Our target is a DUF4263 domain-containing protein from Hyphomicrobiales. The site is a stretch of beta strands and their neighboring loops, where exposed aromatic and aliphatic side chains are bordered by charged ones.

Here is the target sequence: MVQKETELEQLKAYLTACNIAIADADIEATERPDFILRTGNRHIGVEVTEYHVSGRRQIEEAWDRLRHLAFERDDYPLNRSVKLYFREMRVPPTRDLDGFINEVIEFTGHNPEIERAAPDAQRHPILARYINRISVTPTKAHRIMWFWNYDAAWVGLLESELISILAQKAKSAVAPASQYWLIIAGGNRLSTLLALMDADQLRIMPDLEDTLAGGPYERVVLLQQPLIDWRRGEGWSNR

And here is the 66-residue minibinder we start from: MKIFNYTSDDGIEVESIFRGEHLIKALLRDKEGRKGVYVFNVPPEDTEEVYLHVVDFALDLFDEAR

Modelled complex:
Amino acid sequence: MVQKETELEQLKAYLTACNIAIADADIEATERPDFILRTGNRHIGVEVTEYHVSGRRQIEEAWDRLRHLAFERDDYPLNRSVKLYFREMRVPPTRDLDGFINEVIEFTGHNPEIERAAPDAQRHPILARYINRISVTPTKAHRIMWFWNYDAAWVGLLESELISILAQKAKSAVAPASQYWLIIAGGNRLSTLLALMDADQLRIMPDLEDTLAGGPYERVVLLQQPLIDWRRGEGWSNR
Amino acid sequence: MKIFNYTSDDGIEVESIFRGEHLIKALLRDKEGRKGVYVFNVPPEDTEEVYLHVVDFALDLFDEAR
């Protein structure tokens, strides 16, 4: 199954990053836990899961509509980089999307270089409704580049979301293994990106530490770059 | 993936830029150690010019958030 192959790749990435040599024959794929590692006289149960920020997927899907429609257009002024500063984290409604895109194209055609301009509500009423500022910068690339503030977002690791994952997965750590590892991987969508943190930031999260200490895992891994893991008795470290 | 290092005139460092399938992730840090992580949906092209425009916009957003 494709999910199991992805999980195996993520497990192997962790093993490689930690210089842990385990032959493929000693990695057993199961349903629960996802894998059993045979090392020495021990069996290690490994669960692999993906990090999610609650509610962010719906926002991501709404903005994907705008991006899809904008990038399908072929009447863009070339050699322009466009920065859109939206008023709210709410995408323009569907009935306004074509008009919005048309007004961005018209604006960038008439303004090849302008910084943080407020749209004119008489000339560009749809732009003025949804954005407070627009910047256009010349570029040497012969392609359209659109950026907007809600396609760029602070994506921090949320202590509450991590605790929720730990609590949910702890219910499944019941197989006969001598210890358990949890690997939490970032995905390739905005709603699943694992934020870049360092161990010092994680060490000062007291609710997270209590959850880890009281839970079943010997290791909890944030599979990111740089790799960070928590190990029982040691705490968080950059790897 | 490309590692891109840049320091603005105000001393804001772009510590790393990572590229996913349709995303560029930039980590910014100011002289006081404050961090911002910004993620952009970008075209699939992987050119230095795209990264420079991403950095420029990330700096604008970081300045507004401080």
């Amino acid at each position: 199954m494709v999910q199991k192959e992805t999980e195996l790749e993520q497990l192997k990435a962790y093993l490689t990053a930690c210089n842990i040599a385990i032959a493929d024959a000693d990695i057993e794929a199961t349903e629960r836990p996802d894998f059993i590692l045979r090392t020495g006289n021990r069996h290690i149960g490994v669960e692999v899961t993906e990090y999610h920020v609650s509610g962010r997927r719906q926002i991501e899907e709404a903005w994907d509509r705008l991006r899809h429609l904008a990038f399908e257009r072929d009447d863009y002024p070339l050699n322009r980089s466009v920065k859109l500063y939206f008023r709210e984290m709410r995408v323009p409604p569907t009935r306004d999307l074509d008009g919005f895109i048309n007004e961005v194209i018209e604006f960038t055609g008439h303004n090849p270089e302008i910084e943080r301009a407020a749209p004119d509500a008489q000339r560009h009423p749809i732009l003025a409704r949804y954005i407070n500022r627009i910047s256009v910068t010349p570029t040497k690339a012969h392609r359209i580049m659109w950026f907007w503030n809600y396609d760029a977002a602070w994506v921090g690791l949320l202590e509450s979301e991590l605790i929720s994952i730990l609590a949910q997965k702890a219910k499944s750590a019941v197989a006969p293994a001598s210890q358990y590892w949890l690997i939490i991987a970032g995905g390739n969508r905005l709603s699943t990106l694992l934020a870049l943190m360092d161990a010092d930031q994680l060490r000062i999260m007291p609710d997270l530490e209590d959850t880890l200490a009281g839970g079943p895992y010997e290791r909890v891994v944030l599979l990111q770059q740089p790799l960070i893991d928590w190990r029982r008795g040691e705490g968080w470290s950059n790897r | 993936m490309k590692i891109f290092n840049y320091t603005s005139d105000d001393g804001i460092e772009v510590e790393s830029i990572f590229r996913g399938e349709h995303l560029i992730k930039a980590l910014l840090r100011d002289k006081e150690g404050r961090k911002g992580v910004y993620v952009f949906n970008v075209p699939p092209e992987d050119t230095e010019e795209v990264y420079l425009h991403v950095v420029d916009f990330a700096l604008d957003l970081f300045d507004e958030a401080r």

Every structure and outcome you will meet is a computer prediction, not a measurement. In the starting model, the binder's helix lays His53, Val54 and Phe57 against target Phe147, while its third and fourth strands cover target Leu190, Leu193 and Leu196. We compare each mutant with the baseline, the best design up to that point.

We begin with P43V, in a binder loop where the proline grazes target Phe71 and Ile144. The edit is predicted to be neutral, so proline stays. Valine rests against target Phe71, but binder Glu45 loses its salt bridge to target Arg143, and the two changes may cancel.

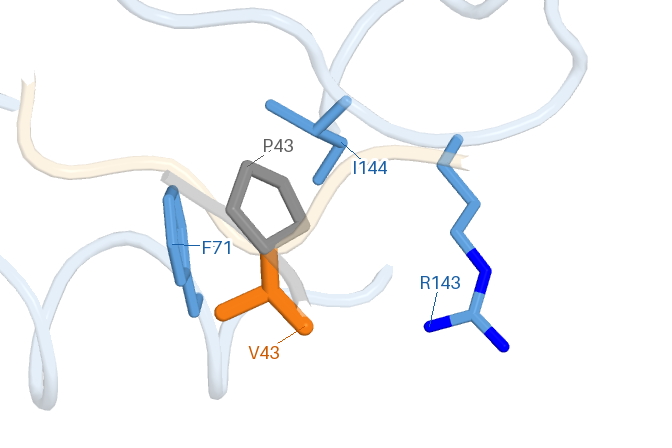
P43V beside target Phe71, Arg143 and Ile144, with the old side chain in gray, the new one in orange and the target's residues in blue. In every panel, a dashed line is a polar contact in that particular model; the text counts only contacts that most of the models share.

E21P replaces a loop glutamate that has no lasting contact with the target. Predicted binding is essentially unchanged, and we keep the baseline. Proline makes no contact either, and the loop seems to accept its stiffer backbone.

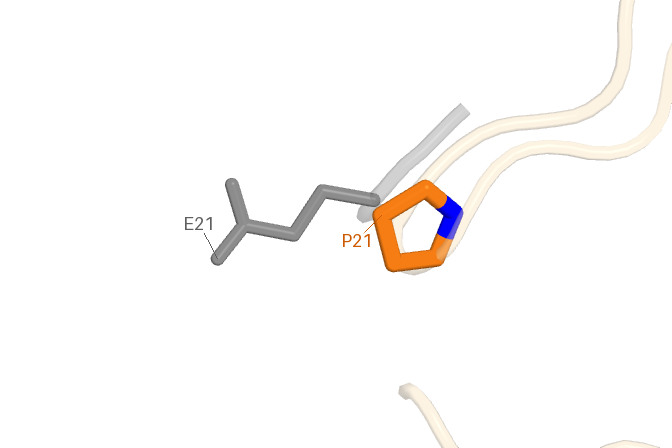
E21P, with the old binder laid onto the new pose and no target residue close enough to draw.

V50W takes us to the helix, where the valine just brushes target Arg143 and Met145. This is computed to be unfavorable. The mutant has no reliable bound pose, perhaps because the large indole ring cannot fit between helix and target.

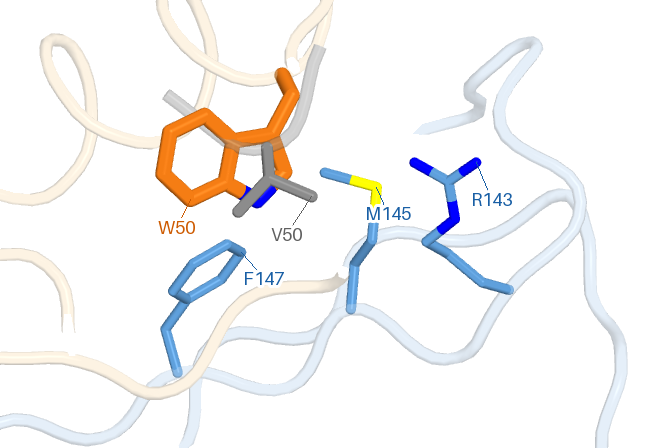
V50W with target Arg143, Met145 and Phe147.

On the fourth strand, V37F enlarges a valine that lies against target Trp154. The predicted effect is negligible, and valine remains. The phenylalanine meets target Val155 and Leu196 instead, apparently an even trade of hydrophobic contacts.

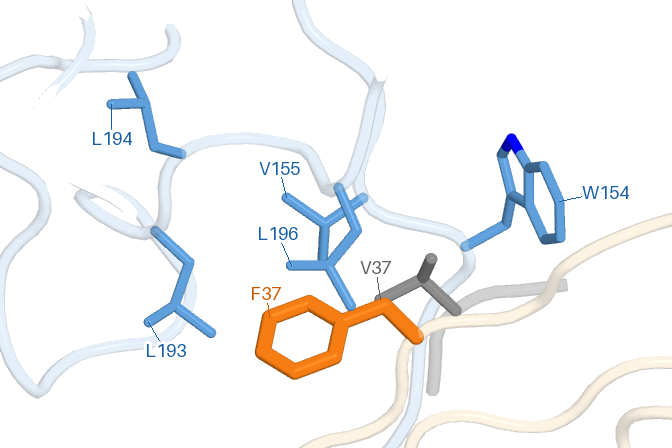
V37F with target Trp154, Val155 and Leu196 among its neighbors.

V50L returns to the helix valine at the edge of target Arg143 and Met145. It is predicted to impair binding, and no dependable pose emerges. Leucine adds only one carbon, so together with tryptophan it suggests a position with little room to spare.

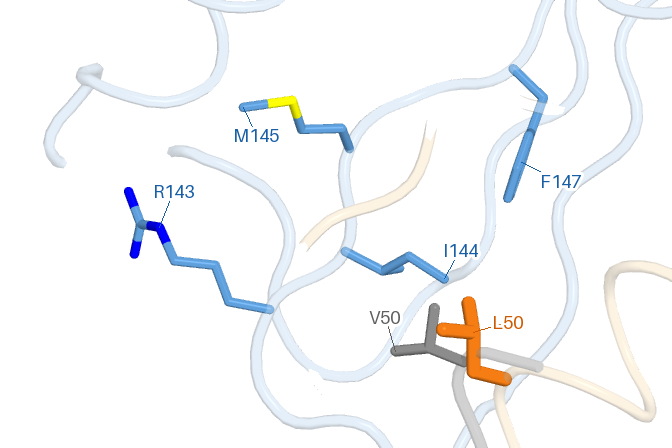
V50L with target Arg143, Ile144, Met145 and Phe147.

Further along the helix, F57W changes a ring nestled among target Lys83, Tyr85, Phe147, Trp148 and Asn149. The edit is predicted to be deleterious. The binder can no longer be placed with confidence, and a likely reading is that this pocket fits a phenyl ring but not the wider indole.

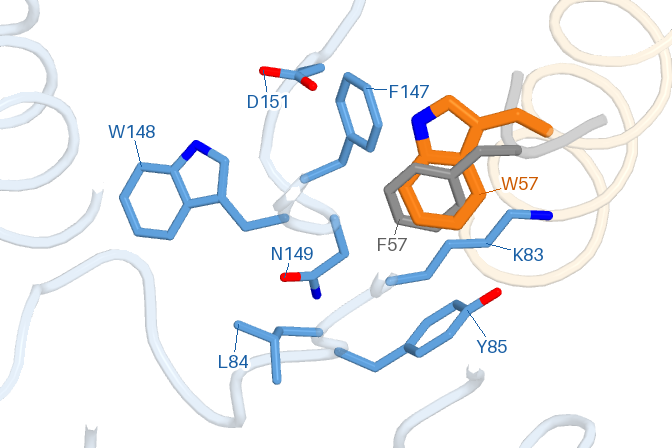
F57W amid target residues including Lys83, Tyr85, Phe147, Trp148 and Asn149.

Now a pair, E45Y + V54L. The loop glutamate forms a salt bridge with target Arg143, and the helix valine sits on target Phe147. The predicted effect is negative, with no trustworthy pose to inspect. Losing the charge pair or crowding the target's ring could be responsible, and we cannot separate them.

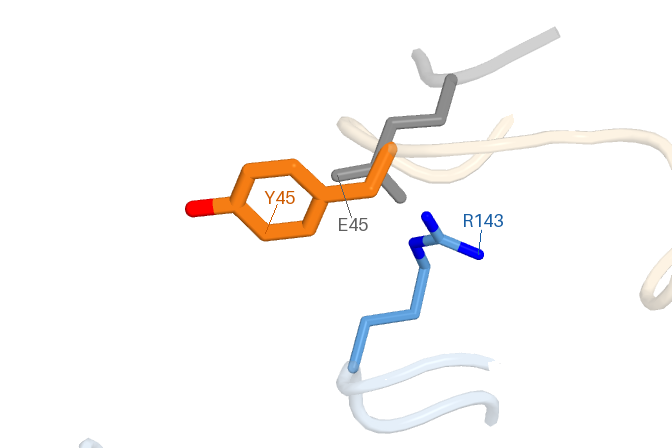
E45Y near target Arg143, with the mutant laid onto the earlier design's pose.

L27T puts a smaller, polar residue on the third strand, where leucine touches target Leu196. It is predicted to be neutral and is not carried forward. Threonine has no steady partner on the target, which suggests that this leucine contact contributes little.

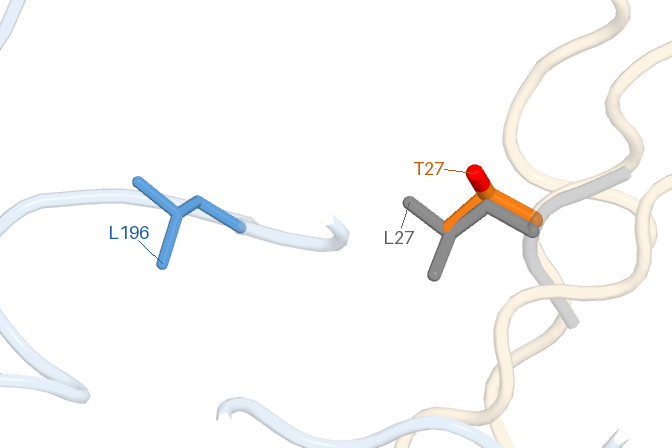
L27T with target Leu196.

F18A + R29K alters the second and third strands, at two residues without stable target contacts. The pair is predicted to improve binding and becomes the baseline. Neither new side chain engages the target, but binder Leu27 moves from target Leu196 to Met197, binder Lys35 also reaches that methionine, and binder Val37 gains target Ala195. The sheet may be settling differently, though neither edit can claim the credit alone.

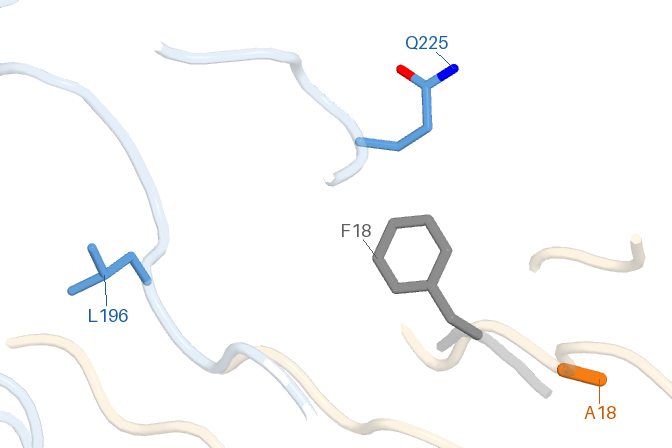
F18A with target Leu196 and Gln225.

N41Q lengthens a fourth-strand asparagine that lightly touches target Asp64, Arg67, Asp151 and Leu190. This is computed to be unfavorable. Glutamine only skims target Arg67 and Asp151, and although binder Leu61 gains target Tyr85, the recently formed contacts with target Met197 and Ala195 disappear. One extra methylene may be enough to nudge the sheet out of position.

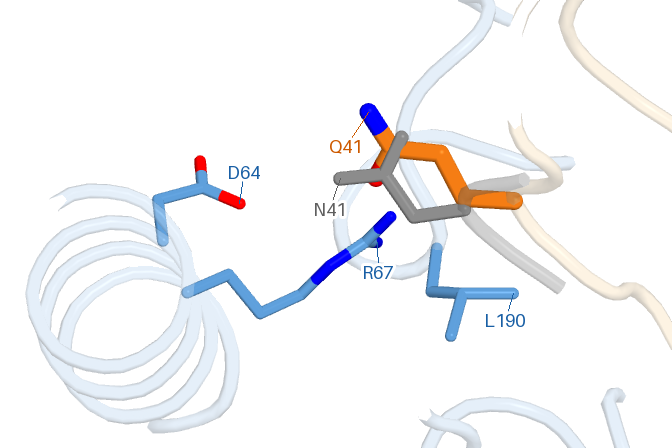
N41Q with target Asp64, Arg67 and Leu190.

R19H sits on the second strand, where arginine makes only glancing contact with target Gln225. It is predicted to be beneficial, and the baseline takes it on. Histidine hydrogen-bonds to the backbone of target Gly187 and lies against target Asn188 and Leu193. Binder Leu23 gains target Arg189, binder Lys25 bonds to the backbone of target Gln225, and binder Lys35 pairs with target Asp200, while binder Glu49 loses its packing against target Thr139. A compact ring that can both pack and hydrogen-bond seems to suit this loop better than a long, flexible cation.

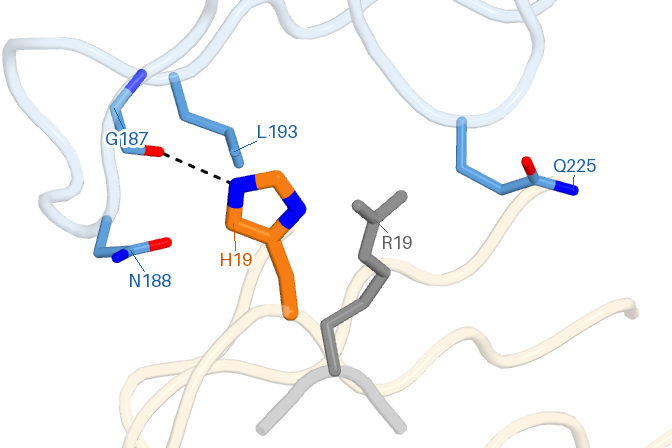
R19H with target Gly187, Asn188, Leu193 and Gln225.

T7I + G20S changes a first-strand threonine and a loop glycine, neither in steady contact with the target. The mutant is predicted to impair binding. Serine reaches target Asn188, and isoleucine finds no partner. Elsewhere, packing is gained at target Trp154 and Thr139, but binder Asn41 loses target Arg67. These contacts do not clearly explain the result; possibly the loop needs glycine's flexibility.

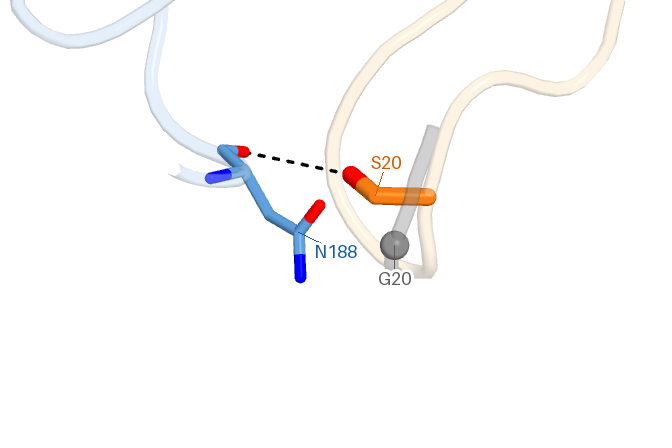
G20S with target Asn188.

In L23F + D56S, the third-strand leucine starts out against target Arg189, Leu190 and Leu193, and the helix aspartate in a salt bridge with target Lys83. The combination is predicted to be deleterious. Phenylalanine touches target Asn188 instead, and serine hydrogen-bonds to target Lys83, whose salt bridge passes to binder Asp60. Binder His19 also loses target Leu193, and binder Lys35 loses target Asp200. Disturbed packing over the target's leucines is a plausible cause, but either edit could contribute.

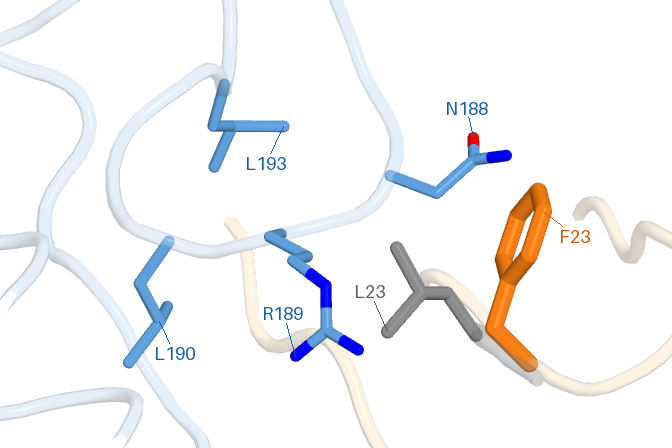
L23F with target Asn188, Arg189, Leu190 and Leu193.

A18R revisits the second strand, where the alanine has no stable target contact. The predicted effect is positive and large, so this is our new baseline. Arginine makes no steady contact itself. Next door, however, binder His19 now packs against and hydrogen-bonds to target Gln224, and binder Ile3 meets target Gln225. Meanwhile binder Tyr38, Val39 and Phe40 give up contacts with target Ala152, Leu190 and Phe147, respectively. The effect may be indirect, through charge or the seating of the sheet, and the contacts alone do not account for its size.

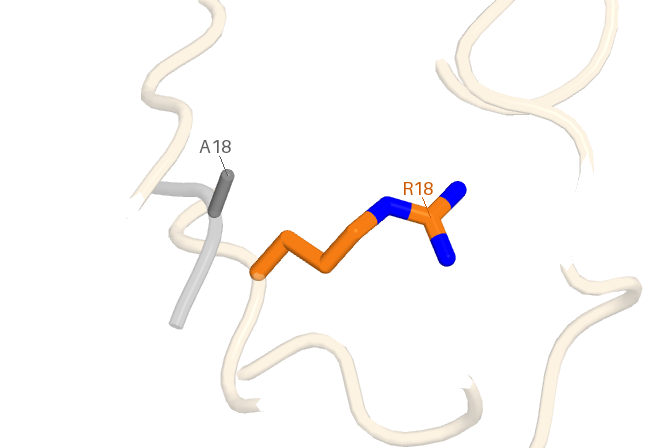
A18R, with no target residue close enough to draw.

On the same strand, I17L rearranges a side chain that leans on target Gln225. It is predicted to be neutral, so isoleucine stays. Leucine holds the same contact, which probably explains the tolerance. Binder Ile3 lets go of that glutamine, and binder Asp60 gains a salt bridge to target Arg133.

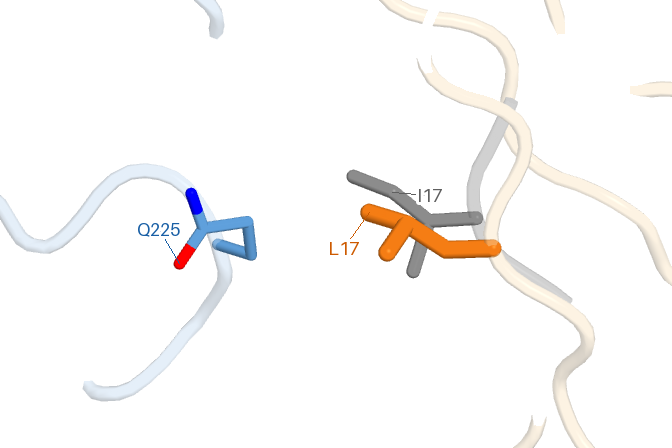
I17L with target Gln225.

K25S shortens a third-strand lysine that hydrogen-bonds to the backbone of target Leu194 and Gln225. Computed binding hardly moves, and the baseline stands. Serine loses both bonds, while binder Asp60 pairs with target Arg133. The lysine's bonds may be worth little more than those it would make with water.

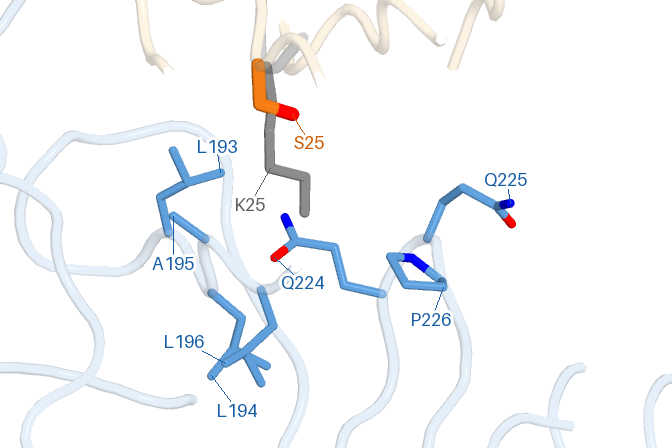
K25S with target Leu193 through Leu196 and Gln224 through Pro226.

E13K reverses a charge on the second strand, at a glutamate with no steady target partner. The predicted effect is negligible, and the edit is left behind. Lysine stays clear of the target too. A hydrogen bond from the backbone of binder Gly20 to target Asn188 appears, as does the bridge from binder Asp60 to target Arg133, so extra contacts need not mean better predicted binding.

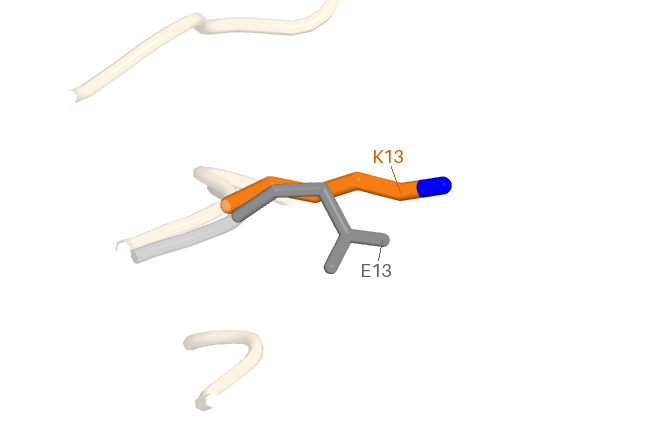
E13K, with no target residue near enough to be shown.

L27M changes the third-strand leucine, which now rests on target Met197 and Pro226. It is predicted to be neutral, and we keep leucine. Methionine covers the same residues, apparently an equivalent hydrophobic fit. Binder His19 loses target Gln224, perhaps offset by hydrogen bonds from binder Gly20 to target Asn188 and from binder Lys25 to the backbone of target Leu196.

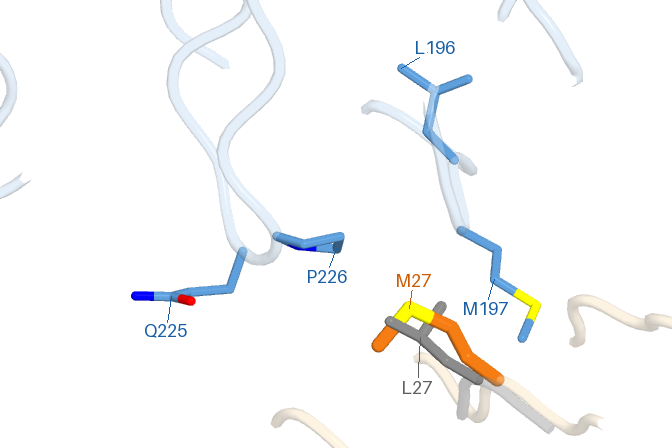
L27M with target Leu196, Met197, Gln225 and Pro226.

The best design overall therefore carries F18R + R19H + R29K relative to the start. It is predicted to bind far better, and its interface is modelled with confidence.

Here is its sequence: MKIFNYTSDDGIEVESIRHGEHLIKALLKDKEGRKGVYVFNVPPEDTEEVYLHVVDFALDLFDEAR

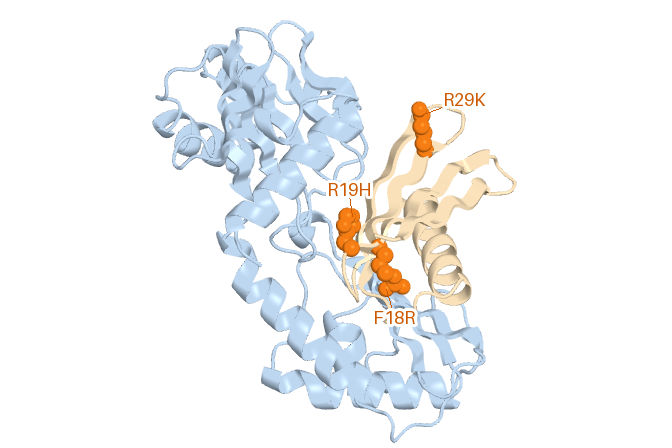
The whole final complex, with the target in pale blue, the binder in pale orange and the side chains that differ from the start as orange spheres.

So what does this target want from a binder? The predictions favor a closely fitted helix over target Phe147, with valines at binder positions 50 and 54, histidine at 53 and phenylalanine at 57. Acidic side chains surround that patch: binder Glu45, Asp56, Asp60 and Glu64 pair with target Arg143, Lys83, Arg116 and Arg133, respectively. Alongside, binder Val39 and Asn41 make backbone hydrogen bonds with target Tyr150 and Trp148.

At the target's loops, the predictions favor histidine at binder position 19, with arginine beside it at 18 even though it has no steady contact. They also favor keeping binder Leu23 against target Arg189 and Leu190. Binder positions 17, 25, 27, 37 and 43 touch the target but accept the substitutions tried.

What the predictions advise against is extra bulk at binder positions 50 and 57 and a longer side chain at 41. With less certainty, because those edits came in pairs, they also discourage enlarging binder Leu23 or Val54, replacing binder Gly20 or Thr7, and removing the acids at binder positions 45 and 56.